Q: What surface of the target does this binder cover?

A: The target is the proofreading thioesterase EntH. The binder, a 90-residue minibinder, lies across a helix near the target's N-terminus and the loops on either side, and reaches a separate loop further along the chain. All structures and outcomes described here are computed predictions, not laboratory measurements.

Q: The target sequence is: MMIWKRDLTLDELNATSQNTLVAHLGIVYTRLGDEVLEAEMPVDIRTHQPFGLLHGGASAALAETLGSMAGYLMTRDGQCVVGTELNATHHRAVSQGKVRGVCQPLHLGRQNQSWEITLFDEQGRRCCTCRLGTAVMG

The starting binder is: GDLIRVEVDVYLKKGKFPKGNRALFIFLTEDGKRLGFLFAKVPKGTTVTRAASFFYDPDDGDIFIEIIETSKNDDDVEIEIKDIRVFLEN

How do they meet?

A: The binder's L24, F37, F39 and T70 rest against the target helix carrying E12, A15 and T16. At one end, binder R22 forms salt bridges with target D7 and E12; at the other, binder R34 hydrogen-bonds to the backbone of target T16 and Q18. In the binder's fourth strand, A51 and S53 make backbone hydrogen bonds to the target loop containing D77 and G78. Each variant is compared with the parent sequence, meaning the best design so far.

Q: What happens with R22W and A52H together?

A: Predicted affinity falls. In its binder loop, W22 still touches and hydrogen-bonds to target E12, but gives up arginine's salt bridges and its contacts with D7 and L8. In the fourth strand, H52 reaches target Q79 and C80, while neighbouring A51 loses its bond to target D77 and binder R50 gains a salt bridge there. Neither mutation can be blamed alone.

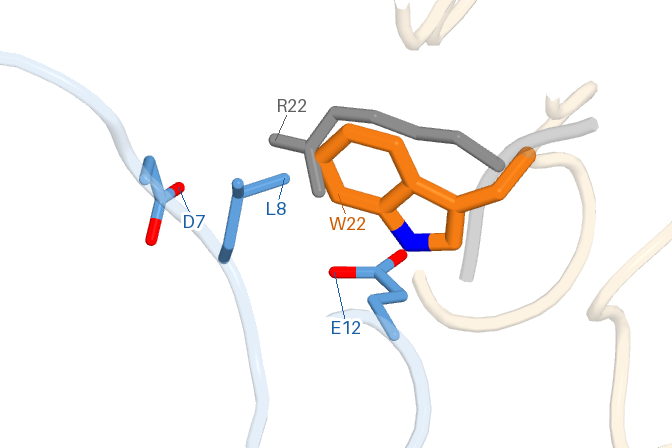
R22W is shown beside target D7, L8 and E12, with the old side chain gray, the new one orange and the target's residues blue. In every panel, a dashed line is a polar contact in that particular model; the description keeps to bonds found in a majority of the models.

Q: And R34L with F37L?

A: Predicted affinity falls sharply, and the binder has no reliable modelled placement. Leucine cannot make the side-chain hydrogen bonds of loop residue R34, and it replaces a third-strand ring that rests on target T16 and Y72. Either loss could contribute.

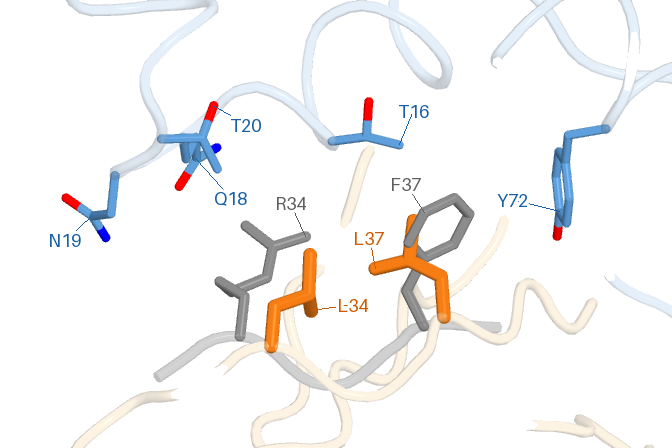
R34L and F37L are shown with target T16, Q18, N19, T20 and Y72.

Q: What does A51L do?

A: It decreases predicted affinity. Leucine lies against target D77 and G78, but alanine's backbone hydrogen bonds to them disappear, as does the backbone pairing of binder S53 with G78. A larger side chain seems to disturb the strand's fit against this loop.

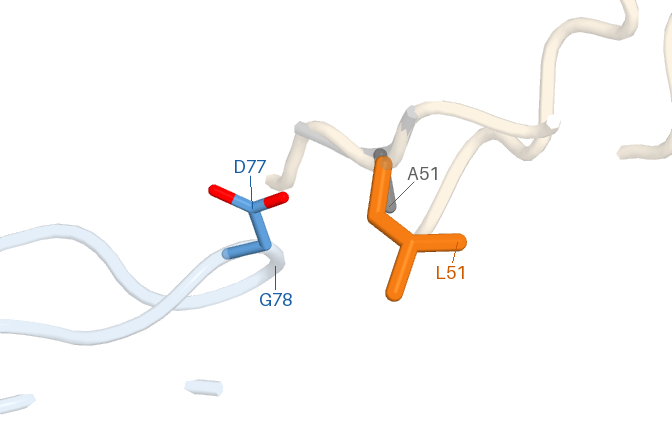
A51L is shown beside target D77 and G78.

Q: How about S53W, in the same strand?

A: There is a large decrease in predicted affinity. Serine hydrogen-bonds to the backbone of target G78 through both its backbone and its side chain. Tryptophan may be too bulky for that spot, though the complex is too uncertain to show its contacts.

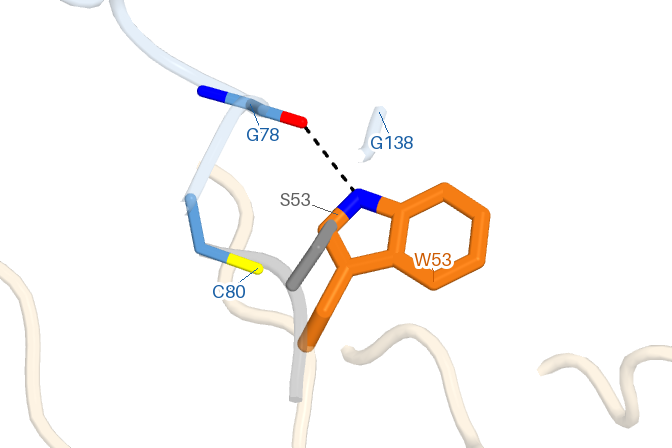
S53W is shown with target G78, C80 and G138.

Q: What comes of G20D with N21H?

A: Predicted affinity rises, and this variant becomes the parent sequence. The old loop residues only graze the target around T9 and E12, and the new ones make no consistent contact. Elsewhere, binder T70 gains a hydrogen bond to target E12 as binder R22 loses its backbone bond to it. Binder R50 gains a salt bridge with target D77, but also approaches the like-charged target R6. The benefit may be indirect, perhaps through loop shape, and belongs to the pair.

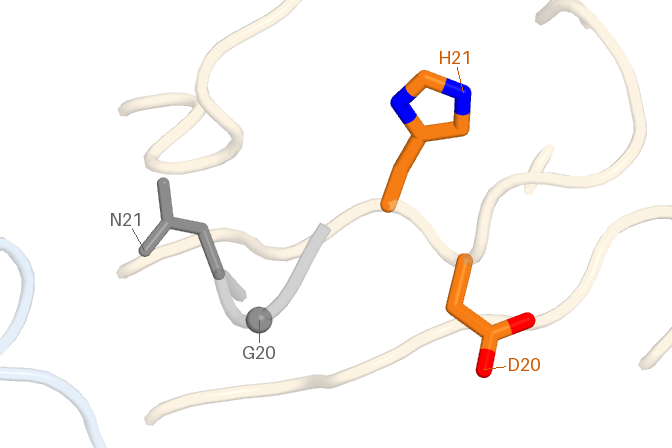
G20D and N21H are shown with the old binder laid onto the new pose and no target residue close enough to draw.

Q: How does F39Y fare?

A: Predicted affinity decreases. In the parent sequence, this third-strand phenylalanine nestles among target L8, E12, T16 and Y72. Tyrosine keeps L8 and E12 and hydrogen-bonds to D7, but leaves T16 and Y72, while binder I26 loses target Q18. The new polar contacts apparently fail to repay the lost packing.

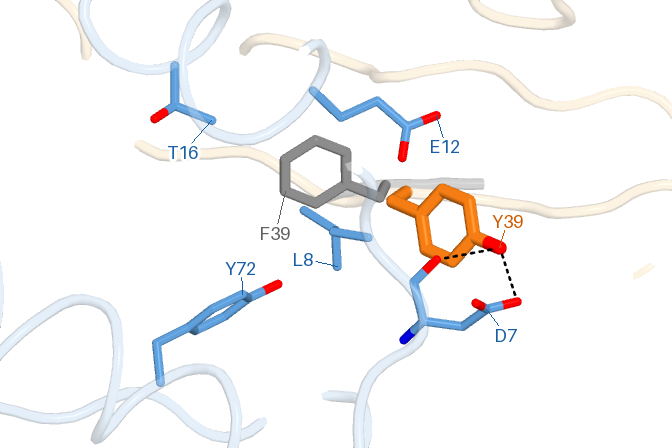
F39Y is shown among target D7, L8, E12, T16 and Y72.

Q: What about I26Q, in the second strand?

A: Predicted affinity is about the same, so the parent sequence stays. Isoleucine touches target Q18, whereas glutamine finds no lasting partner. Binder R34 also loses its bond to target T16, and binder R50 its salt bridge to D77. The isoleucine contact appears dispensable.

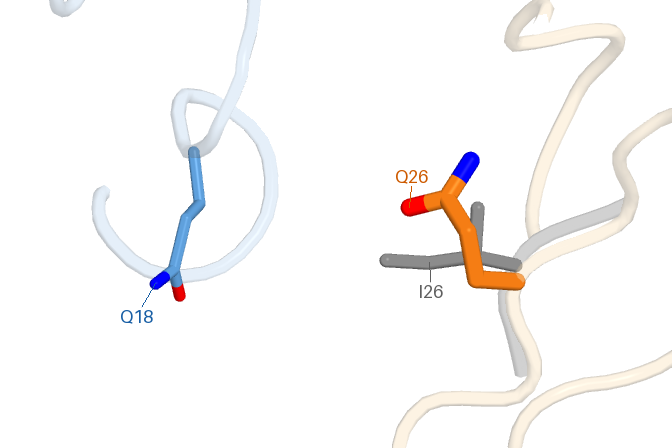
I26Q is shown beside target Q18.

Q: And S53H?

A: Predicted affinity falls steeply. Histidine keeps the hydrogen bonds to target G78 and adds contact with G138, while binder R50 loses both its salt bridge to target D77 and its proximity to R6. These contacts do not readily explain so large a fall, although the tryptophan result also suggests limited room.

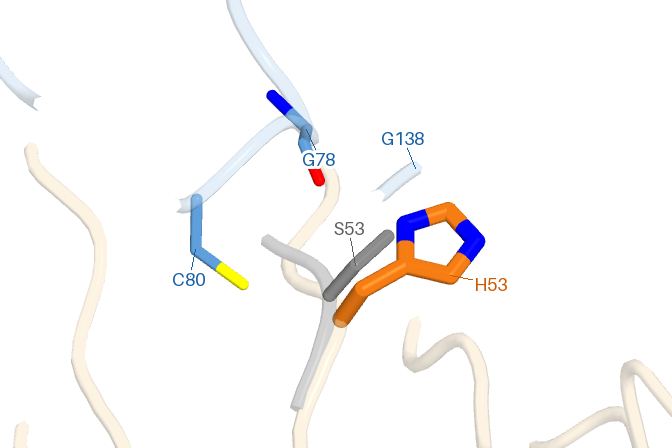
S53H is shown with target G78, C80 and G138.

Q: What is the effect of L24R?

A: Predicted affinity decreases greatly. This second-strand leucine covers target A15 and T16. Arginine still touches A15 and hydrogen-bonds to its backbone and to Q18, but leaves T16. Binder I26 also loses target Q18, and binder R34 loses T16 and T20. The methyl groups of this alanine and threonine patch probably suit a nonpolar partner better than a long, charged one.

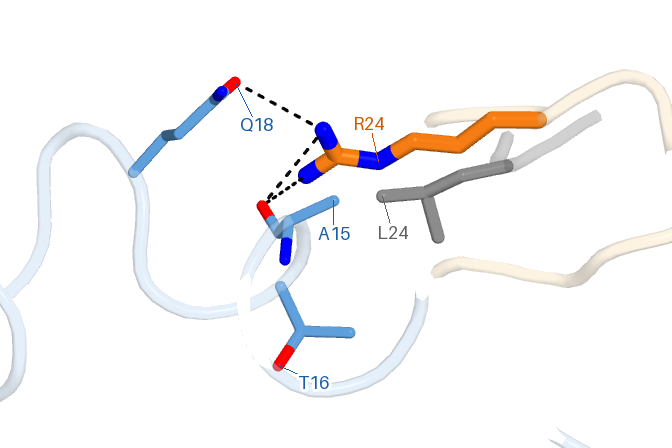
L24R is shown with target A15, T16 and Q18.

Q: What does R22V change?

A: Predicted affinity holds roughly level, and the mutation is not kept. Valine retains contact with target E12 but none of arginine's salt bridges or its bond to the D7 backbone. Binder T70's hydrogen bond to E12 and binder R50's salt bridge go too. Arginine's charge pairs may bring little net benefit, as is common where water competes for them.

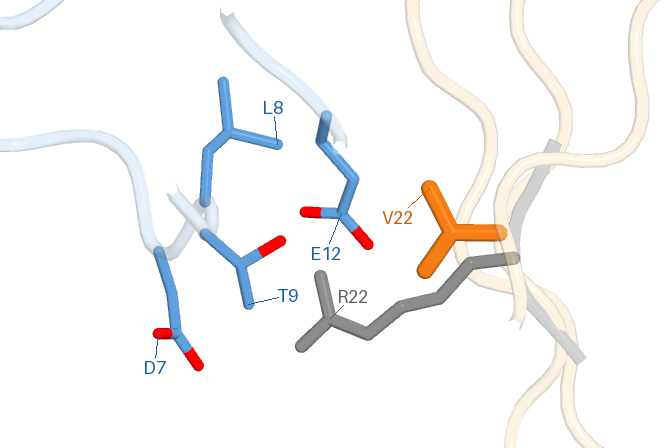
R22V is shown with target D7, L8, T9 and E12.

Q: And R22H?

A: Predicted affinity increases, and H22 joins D20 and H21 in the parent sequence. In place of the salt bridges, histidine hydrogen-bonds to target D7 and E12, adds a bond from its own backbone to E12, and fits against D7 and L8 as well as E12. A compact polar ring plausibly suits this acidic patch by combining hydrogen bonding with close packing.

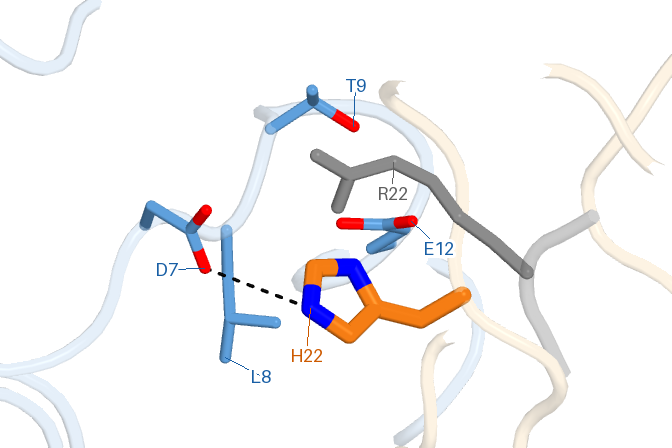
R22H is shown with target D7, L8, T9 and E12.

Q: How do R34Q and V42T do together?

A: They leave predicted affinity essentially unchanged and are not carried forward. Glutamine preserves arginine's bond to the target T16 backbone and its contact with T20, but not the bond to Q18. Binder loop position 42 has no regular target contact either way, and nearby K41 loses a salt bridge with target D7. Arginine seems replaceable at 34.

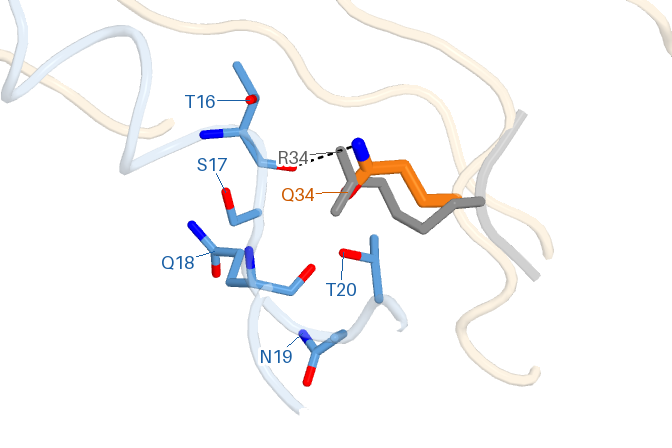
R34Q is shown with target T16, S17, Q18, N19 and T20.

Q: What about R34E with I68R?

A: Predicted affinity scarcely moves, so the parent sequence stands. Glutamate trades arginine's contacts for a hydrogen bond to target N19. In the fifth strand, where isoleucine only brushes target Q18, R68 lies against A15 and Q18 and bonds to the A15 backbone. Among other shifts, binder F55 gains target V82 and binder I26 loses Q18. Gains and losses may cancel.

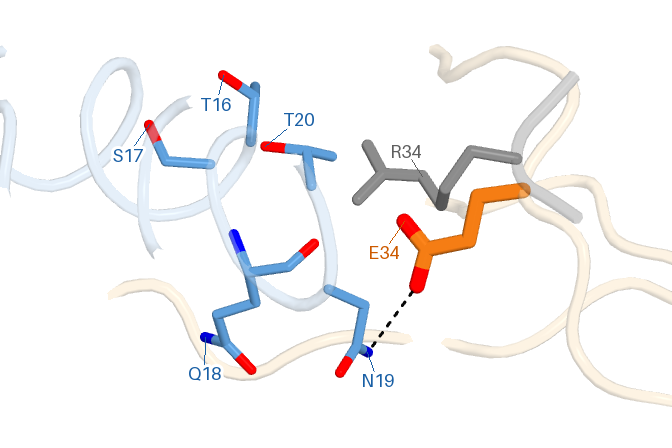
R34E is shown with target T16, S17, Q18, N19 and T20.

Q: What happens with F39R?

A: Predicted affinity falls a long way, with no dependable bound arrangement to inspect. The ring lying on target L8, E12 and T16 gives way to a flexible, charged chain. Together with the tyrosine result, this suggests the site favors nonpolar packing despite the acidic residues nearby.

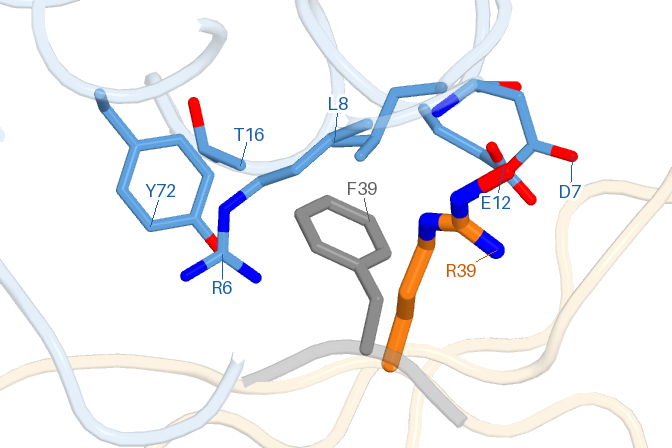
F39R is shown among target R6, D7, L8, E12, T16 and Y72.

Q: And F37I with A51I?

A: The pair decreases predicted affinity. I37 keeps target Y72 but loses phenylalanine's contact with T16. I51 retains alanine's backbone bonds and adds packing against target D77 and G78, yet binder S53 loses its backbone pairing with G78, as it does with A51L. Shorter reach at 37 or crowding at 51 could be responsible.

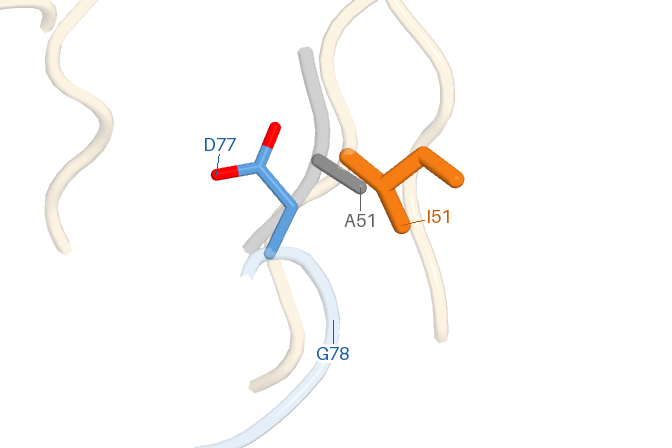
A51I is shown beside target D77 and G78.

Q: How does L24V with A51Y turn out?

A: Predicted affinity decreases sharply. The shorter valine loses target T16 and hardly reaches A15. Y51 keeps the backbone pairing with target G78, but touches D77 without alanine's hydrogen bond. Binder I26, R50 and T70 also lose interactions. The contacts suffer at both the helix and the loop, so each mutation's share is unclear.

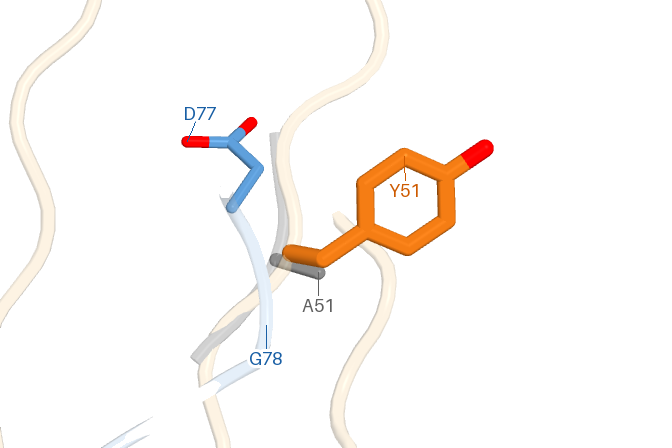
A51Y is shown beside target D77 and G78.

Q: Which design is best overall?

A: It is the variant carrying G20D, N21H and R22H. Its predicted affinity is far above that of the start, and its interface is modelled with confidence.

Its sequence is: GDLIRVEVDVYLKKGKFPKDHHALFIFLTEDGKRLGFLFAKVPKGTTVTRAASFFYDPDDGDIFIEIIETSKNDDDVEIEIKDIRVFLEN

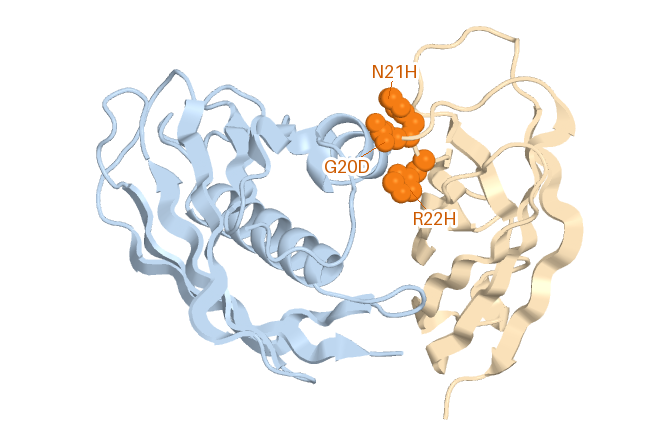
The whole final complex is shown with the target pale blue, the binder pale orange and the side chains that differ from the start as orange spheres.

Q: What does this target want from a binder?

A: The predictions favor nonpolar cover for the target helix: leucine at binder position 24 over A15 and T16, and phenylalanine at 39 against L8, E12 and T16. Binder F37 probably helps too, though it changes only alongside other mutations. They favor histidine at 22, facing target D7 and E12, with the D20 and H21 pair before it in the binder loop. Beside target D77 and G78, they favor small residues, alanine at 51 and serine at 53, which appear to let the backbones pair closely.

Binder positions 26 and 34 look more tolerant of polar replacements. The changes to avoid, as modelled, are added bulk at 51 or 53, arginine at 24 or 39, and tyrosine at 39, even where the new residue offers extra hydrogen bonds.